Engineer: What surface does this 81-residue minibinder cover on Avd, the diversity-generating retroelement protein from Chloroflexota?

Target: MPATATPGGCAGRYCVTWCSEYKEHMQQSPIFAKTYDLLLWLIPTTTKFPREHRFVLAKSVQETALRFQETLIEAGLAAARSKPARLAEADVLLTKLRFYLRICLDLSIITPRQDQHVAEMVTEVGRLLGGWRESLTEGDQRGARSGDRSQPGGARSGDRPQQESFTLA

Starting binder: DDDVDDFDNDFFADMLFFFLLQLFFRVYKHFGGDPEEFREFMSRLKRELRAFRRGSPPEQIEFAREAFRELREFIREALRR

Here is the predicted structure of the unmutated complex.
Amino acid sequence: MPATATPGGCAGRYCVTWCSEYKEHMQQSPIFAKTYDLLLWLIPTTTKFPREHRFVLAKSVQETALRFQETLIEAGLAAARSKPARLAEADVLLTKLRFYLRICLDLSIITPRQDQHVAEMVTEVGRLLGGWRESLTEGDQRGARSGDRSQPGGARSGDRPQQESFTLA
Amino acid sequence: DDDVDDFDNDFFADMLFFFLLQLFFRVYKHFGGDPEEFREFMSRLKRELRAFRRGSPPEQIEFAREAFRELREFIREALRR
Repeated sequence: MPATATPGGCAGRYCVTWCSEYKEHMQQSPIFAKTYDLLLWLIPTTTKFPREHRFVLAKSVQETALRFQETLIEAGLAAARSKPARLAEADVLLTKLRFYLRICLDLSIITPRQDQHVAEMVTEVGRLLGGWRESLTEGDQRGARSGDRSQPGGARSGDRPQQESFTLA
Repeated sequence: DDDVDDFDNDFFADMLFFFLLQLFFRVYKHFGGDPEEFREFMSRLKRELRAFRRGSPPEQIEFAREAFRELREFIREALRR
């Protein structure tokens, strides 16, 4: 039994398999895919910051980005009525991330080229987050009168199964 | 919510579980983490996979929070070096 790395490495084989399944799943949920790419760039990049910036600035970037991903996961798993608050929290975290990255640029810890790259990724993630938030508002208005049960005749012209499938495509 | 997170709930939960595994692997590898430590972490996650897939959404959220807490602690310790 390969108790350690195995041929093709147990860890390596698992890694290859997981990467393939991960990519297939993430193609169906673009915000998670783009956030994953952002993390894979940010974490290595910030660990290479000069030591004097690792305890505060690198840590702040890393923790904010990780909390952002965590919050998106929570929103995906949360009950429908709780999703908007989770996504609002994610938006705040993304704003904090932009602020920290601007400090990294202003202190010349990252280069302008690095800044351009990460800003493009953050902008795309923000666009996708905005789309997700907007989709919840649409579904919400269909049944939302806070009495979610908009009484049937009133707000609900039906159970609308179809709109939800729009949102995450 | 019709689980349009747009696969059924089982598919979404699987995606998140595999995403967590891959993210943690890449972070451990980047920091030069002890292969034995990573293997133990992976074994623990695998033992919990079925429970995760069958868990209620609150249970799945709590699992994710715990996993990210461990990841943040690992990164924080690595930065001290």

Analyst: It covers a largely helical face. Binder helix 2 runs along the target's Phe32, Tyr36, Leu40 and Ile43, while helix 4 lies against Leu66, Ile73 and Leu77 and the acidic Glu70 and Glu74. All structures and outcomes here are computer predictions, not measurements.

Engineer: In binder helix 2, Gln22 rests against the target's Tyr22 and Tyr36, hydrogen bonding to the latter. What does p.Gln22Arg do?

Analyst: It is expected to reduce affinity, so the starting design remains the parent, the design each variant is built on and compared with. The variant has no reliable placement on the target. A longer, charged side chain may fit poorly among this parent's neighbouring residues.

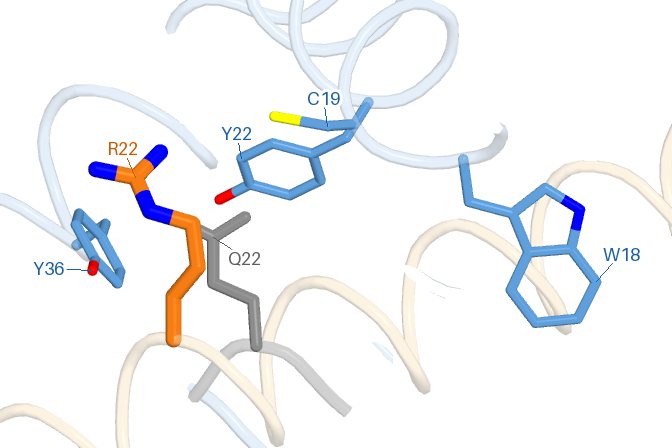
The p.Gln22Arg site with target Trp18, Cys19, Tyr22 and Tyr36, showing the old side chain in gray, the new one in orange and target residues in blue. These views use one predicted model apiece and draw its polar contacts as dashes; a bond that most other predictions lack is treated as absent in the text.

Engineer: And p.Phe19Tyr? That helix 2 ring contacts the target's Tyr22, Tyr36, Gln69 and Ile73.

Analyst: This is a predicted gain, and the variant becomes the parent. Tyr19 sits against target Met26, Tyr36 and Gln69, and hydrogen bonds to Gln69. The hydroxyl probably helps by finding a polar partner while the ring stays packed, although binder Leu79 and Arg80 lose contact with target Arg54 and Phe55.

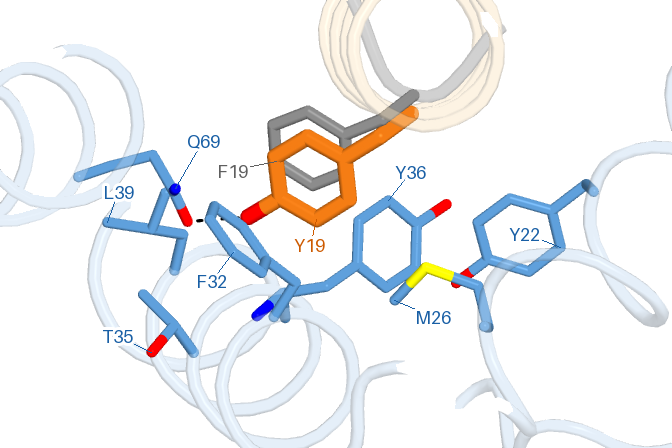
The p.Phe19Tyr site among target residues including Met26, Tyr36 and Gln69.

Engineer: Arg65, in binder helix 4, forms a salt bridge with target Glu74 but lies near the positive Arg86. How does p.Arg65Gln fare?

Analyst: Predicted affinity is about the same, and the parent stays. The binder shifts, and Gln65 hydrogen bonds to Glu74. Relief from repulsion may offset the lost salt bridge.

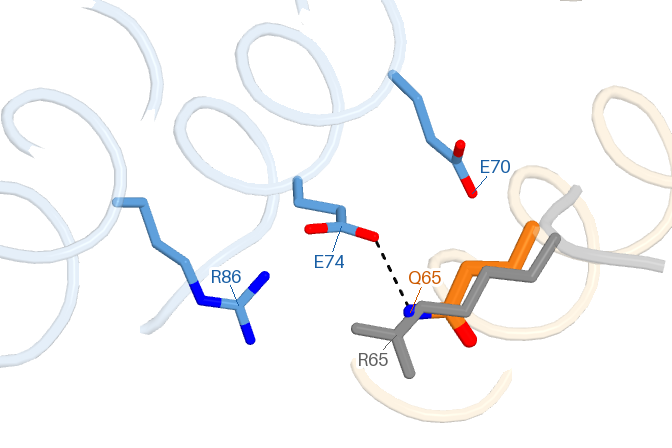
The p.Arg65Gln site with target Glu70, Glu74 and Arg86.

Engineer: Further along helix 4, Ile75 leans on target Ile43. What about p.Ile75Leu?

Analyst: It is expected to enhance affinity and is carried forward. Leu75 still meets Ile43, but the binder repositions: its Leu79 reaches target Arg54 and Lys59, while its Tyr19 leaves Met26. Moving the side chain's branch point may let the helix settle better.

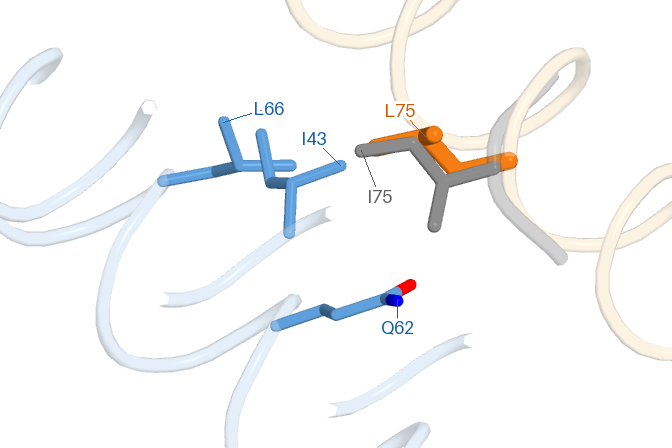
The p.Ile75Leu site with target Ile43, Gln62 and Leu66, the old binder overlaid on the new pose.

Engineer: What comes of p.Pro57Ile, where the helix 4 proline only grazes target Leu77?

Analyst: A predicted loss, so the parent is kept. The binder moves, its Gln22 gains contact with target Tyr22, and Ile57 just brushes Leu77, Ala78 and Ala79. These contacts don't explain the loss, though proline may help shape this end of the helix.

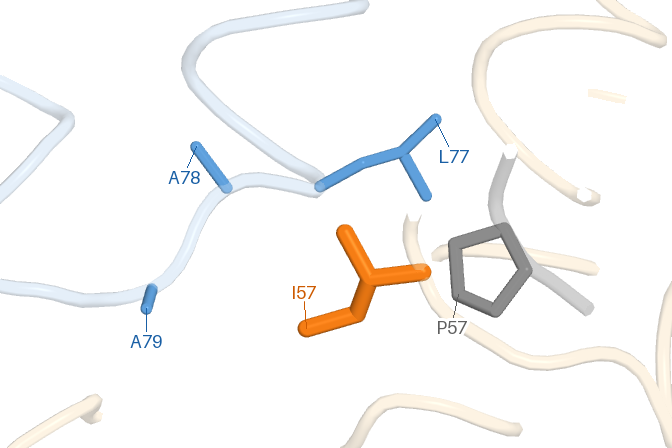
The p.Pro57Ile site with target Leu77, Ala78 and Ala79.

Engineer: Binder Phe68, in helix 4, spreads over target Leu66, Gln69, Glu70 and Ile73. What happens with p.Phe68Arg?

Analyst: Affinity is expected to fall sharply, and the edit is dropped. Arg68 contacts only Glu70, forming a salt bridge. As the binder shifts, its Arg72 switches from Glu70 to Glu63, its Tyr19 loses the bond to Gln69, and its Gln60 leaves Leu77. A charge pair apparently cannot replace broad hydrophobic coverage.

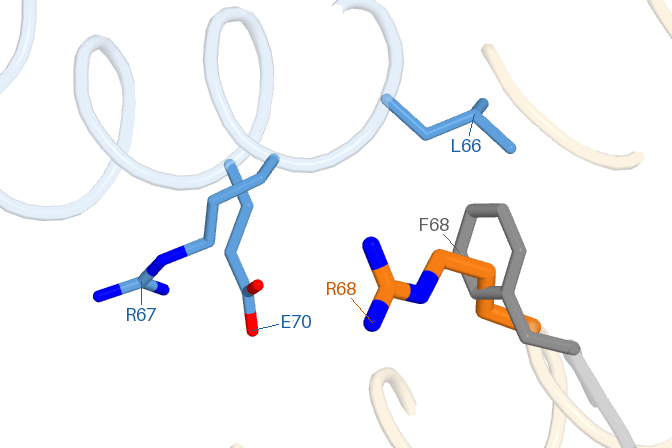
The p.Phe68Arg site with target Leu66, Arg67 and Glu70, the old binder overlaid on the new pose.

Engineer: And p.Phe12Tyr, where the helix 2 ring nestles against target Gly76 and Leu77?

Analyst: The predicted loss is large, and Phe12 stays. No dependable bound arrangement emerges. Glycine lets a ring approach the target's helix closely, which may leave a hydroxyl with neither room nor a partner.

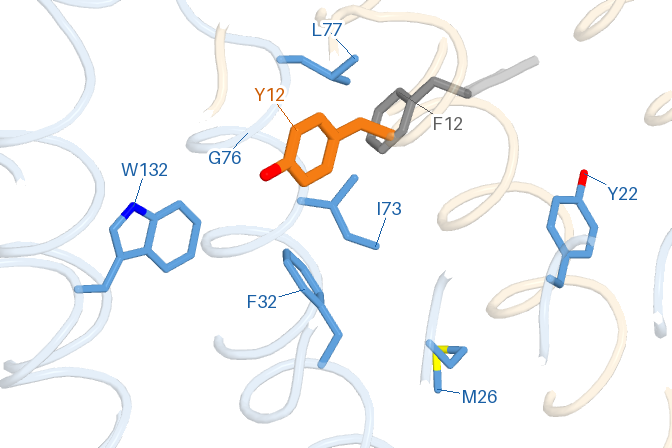
The p.Phe12Tyr site among target residues including Phe32, Ile73, Gly76 and Leu77.

Engineer: Returning to binder Phe68 and its patch from target Leu66 to Ile73, how does p.Phe68Val do?

Analyst: It is expected to reduce affinity greatly, and the parent stands. The variant's position on the target is uncertain. Valine is hydrophobic but short, so together with the arginine result this suggests the patch needs a large nonpolar surface.

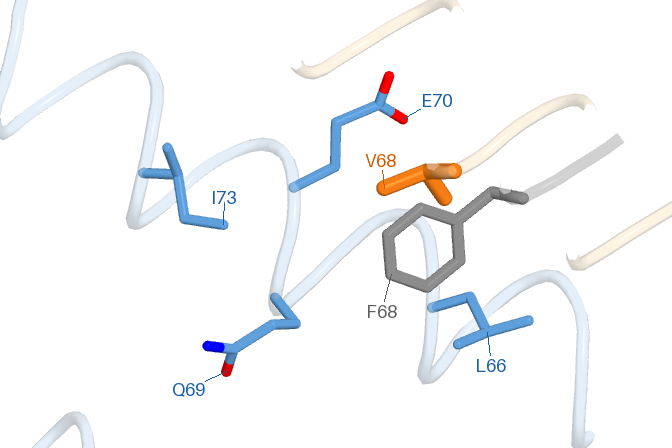
The p.Phe68Val site with target Leu66, Gln69, Glu70 and Ile73.

Engineer: Binder Leu23, in helix 2, lies against target Tyr36. What is the effect of p.Leu23Asp?

Analyst: A steep predicted loss leaves the parent in place, and the complex cannot be modelled with confidence. Burying a carboxylate against an aromatic ring would cost it its water, and aspartate also tends to destabilize helices.

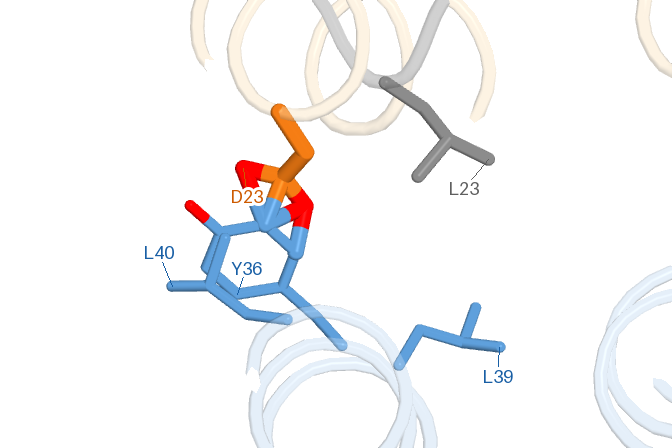
The p.Leu23Asp site with target Tyr36, Leu39 and Leu40.

Engineer: What about p.Arg80Trp? At the end of helix 4, that arginine only skims target Arg51 and Phe55.

Analyst: Predicted affinity is essentially unchanged, so the edit is not kept. The binder shifts and Trp80 settles against Phe55, but a contact so near the chain's end may be too exposed or mobile to matter.

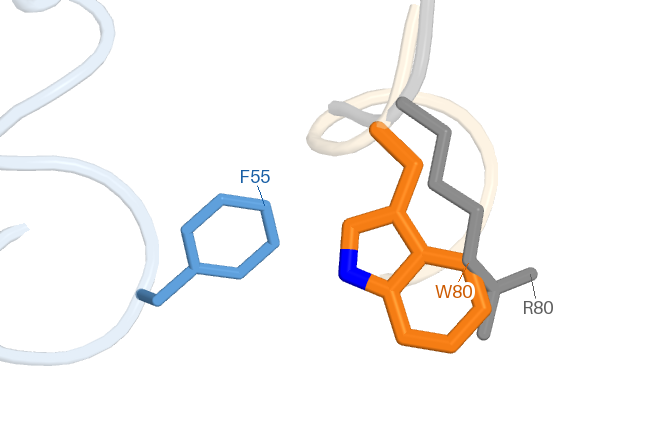
The p.Arg80Trp site with target Phe55, the old binder overlaid on the new pose.

Engineer: Gln60, in binder helix 4, rests on target Leu77. How does p.Gln60Glu compare?

Analyst: It is expected to reduce affinity severely, and Gln60 is retained. The variant has no trustworthy pose. Glutamate is nearly the same shape, so the likely problem is a negative charge against leucine, on a target helix that also carries Glu74.

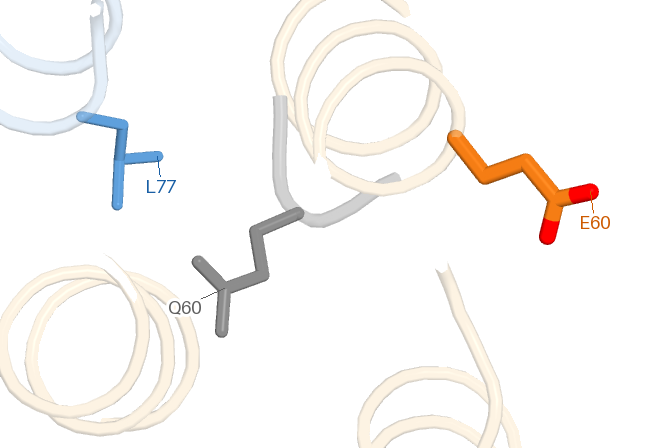
The p.Gln60Glu site with target Leu77, the variant overlaid on the earlier design's pose.

Engineer: And p.Arg26His, where the helix 2 arginine lies along target Leu40?

Analyst: The prediction is level with the parent, which stays. His26 keeps the Leu40 contact. With the binder shifted, its Tyr19 regains target Met26, and its Gln22 adds contact with Tyr22 and a backbone hydrogen bond involving Tyr36. Either side chain seems able to cover the leucine.

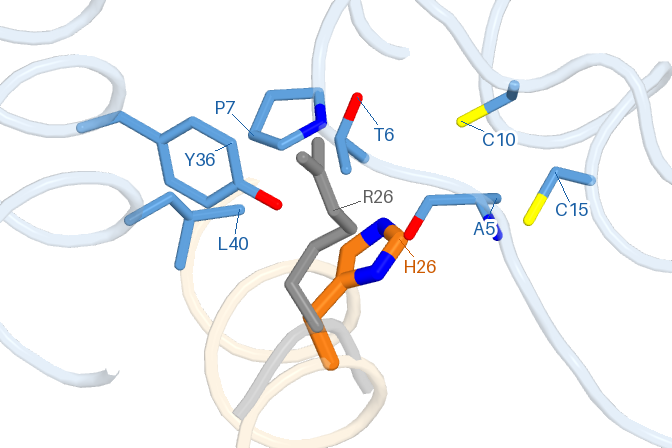
The p.Arg26His site among target residues including Tyr36 and Leu40, the old binder overlaid on the new pose.

Engineer: Binder Phe7 sits in a loop, without lasting target contact. What does p.Phe7Pro do?

Analyst: It makes no appreciable predicted difference and is set aside. Pro7 also stays clear of the target, which probably explains the tolerance. A shift brings binder Leu16, Tyr19 and Gln22 against target Leu77, Met26 and Tyr22 respectively, to no evident benefit.

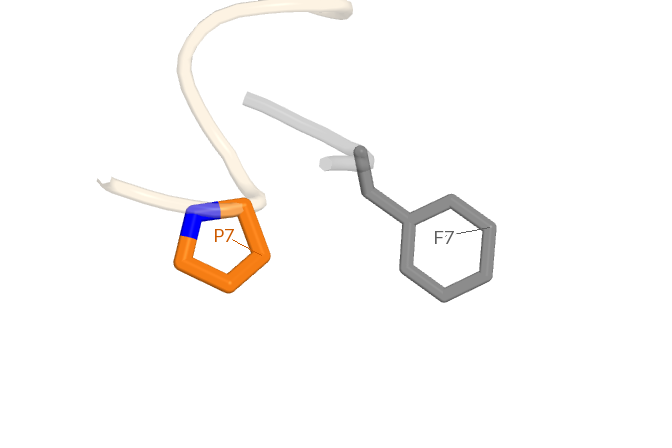
The p.Phe7Pro site, the old binder overlaid on the new pose, with no target residue near enough to draw.

Engineer: What about p.Phe11Ala/p.Met15Phe/p.Gln22Arg, all in helix 2? In the parent, Phe11 grazes target Trp18, Met15 contacts Met26, and Gln22 rests on and hydrogen bonds to Tyr36.

Analyst: Together they give a predicted gain, and this variant becomes the parent. Ala11 makes no stable contact, Phe15 spans target Met26, Ser29 and Phe32, and Arg22 lies against Tyr36 without the hydrogen bond. The binder shifts, so its Leu16 meets Leu77 and its Tyr19 bonds to the backbone of Tyr36.

Broader packing at position 15 may contribute, but no edit can be credited separately. Since p.Gln22Arg alone was a predicted loss in the starting design, its effect may depend on its surroundings, or the other edits may outweigh it.

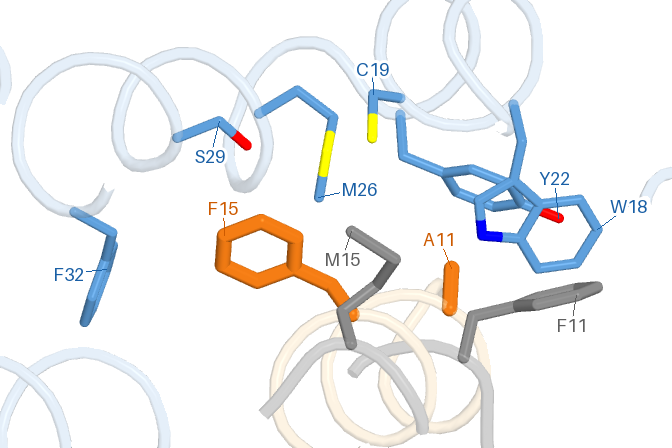
The p.Phe11Ala/p.Met15Phe sites among target residues including Trp18, Met26, Ser29 and Phe32, the old binder overlaid on the new pose.

Engineer: Val4, in binder helix 1, has no persistent contact with the target. How does p.Val4Asp fare?

Analyst: Expected affinity holds about steady, and the parent is unchanged. The pose moves, but Asp4 makes no lasting contact either, so its charge probably stays in water.

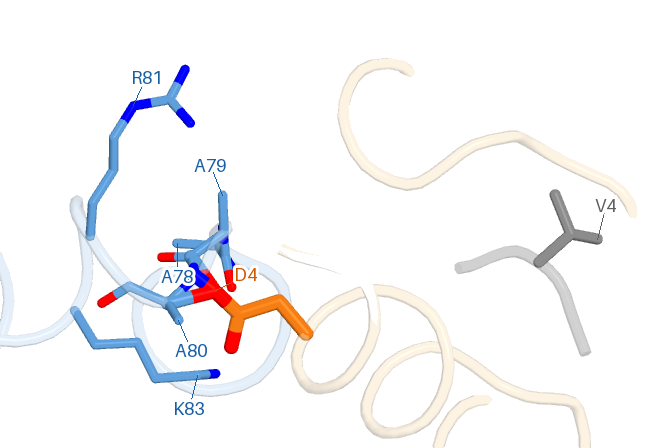
The p.Val4Asp site with target Ala78, Ala79, Ala80, Arg81 and Lys83, the old binder overlaid on the new pose.

Engineer: Which design comes out best overall?

Analyst: The one carrying p.Phe11Ala/p.Met15Phe/p.Phe19Tyr/p.Gln22Arg/p.Ile75Leu. Its interface is confidently modelled, and its predicted affinity is far above that of the starting design.

Final binder: DDDVDDFDNDAFADFLFFYLLRLFFRVYKHFGGDPEEFREFMSRLKRELRAFRRGSPPEQIEFAREAFRELREFLREALRR

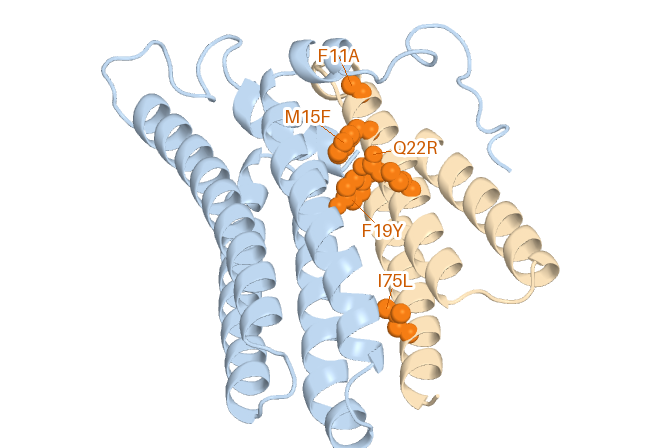
The whole final complex, with the target pale blue, the binder pale orange and side chains that differ from the start as orange spheres.

Engineer: So what does this target want from a binder?

Analyst: The predictions favor well-fitted hydrophobic side chains on two helices. On binder helix 2, that means phenylalanine at 12 against target Gly76 and Leu77, leucine at 23 against Tyr36, and tyrosine at 19, whose hydroxyl finds polar partners. Phenylalanine at 15 covers target Met26 and Phe32, though it is supported only in combination.

On helix 4, they favor a large nonpolar ring at 68 over target Leu66 and Ile73, leucine at 75 against Ile43, neutral glutamine at 60, and proline over isoleucine at 57. Binder Arg65 and Arg72 pair with target Glu74 and Glu70, although glutamine serves about as well at 65. Binder positions 4, 7, 26 and 80 also tolerate the replacements tried.

The predictions disfavor acids at binder positions 23 and 60, a hydroxyl on the ring at 12, and a small or charged side chain at 68.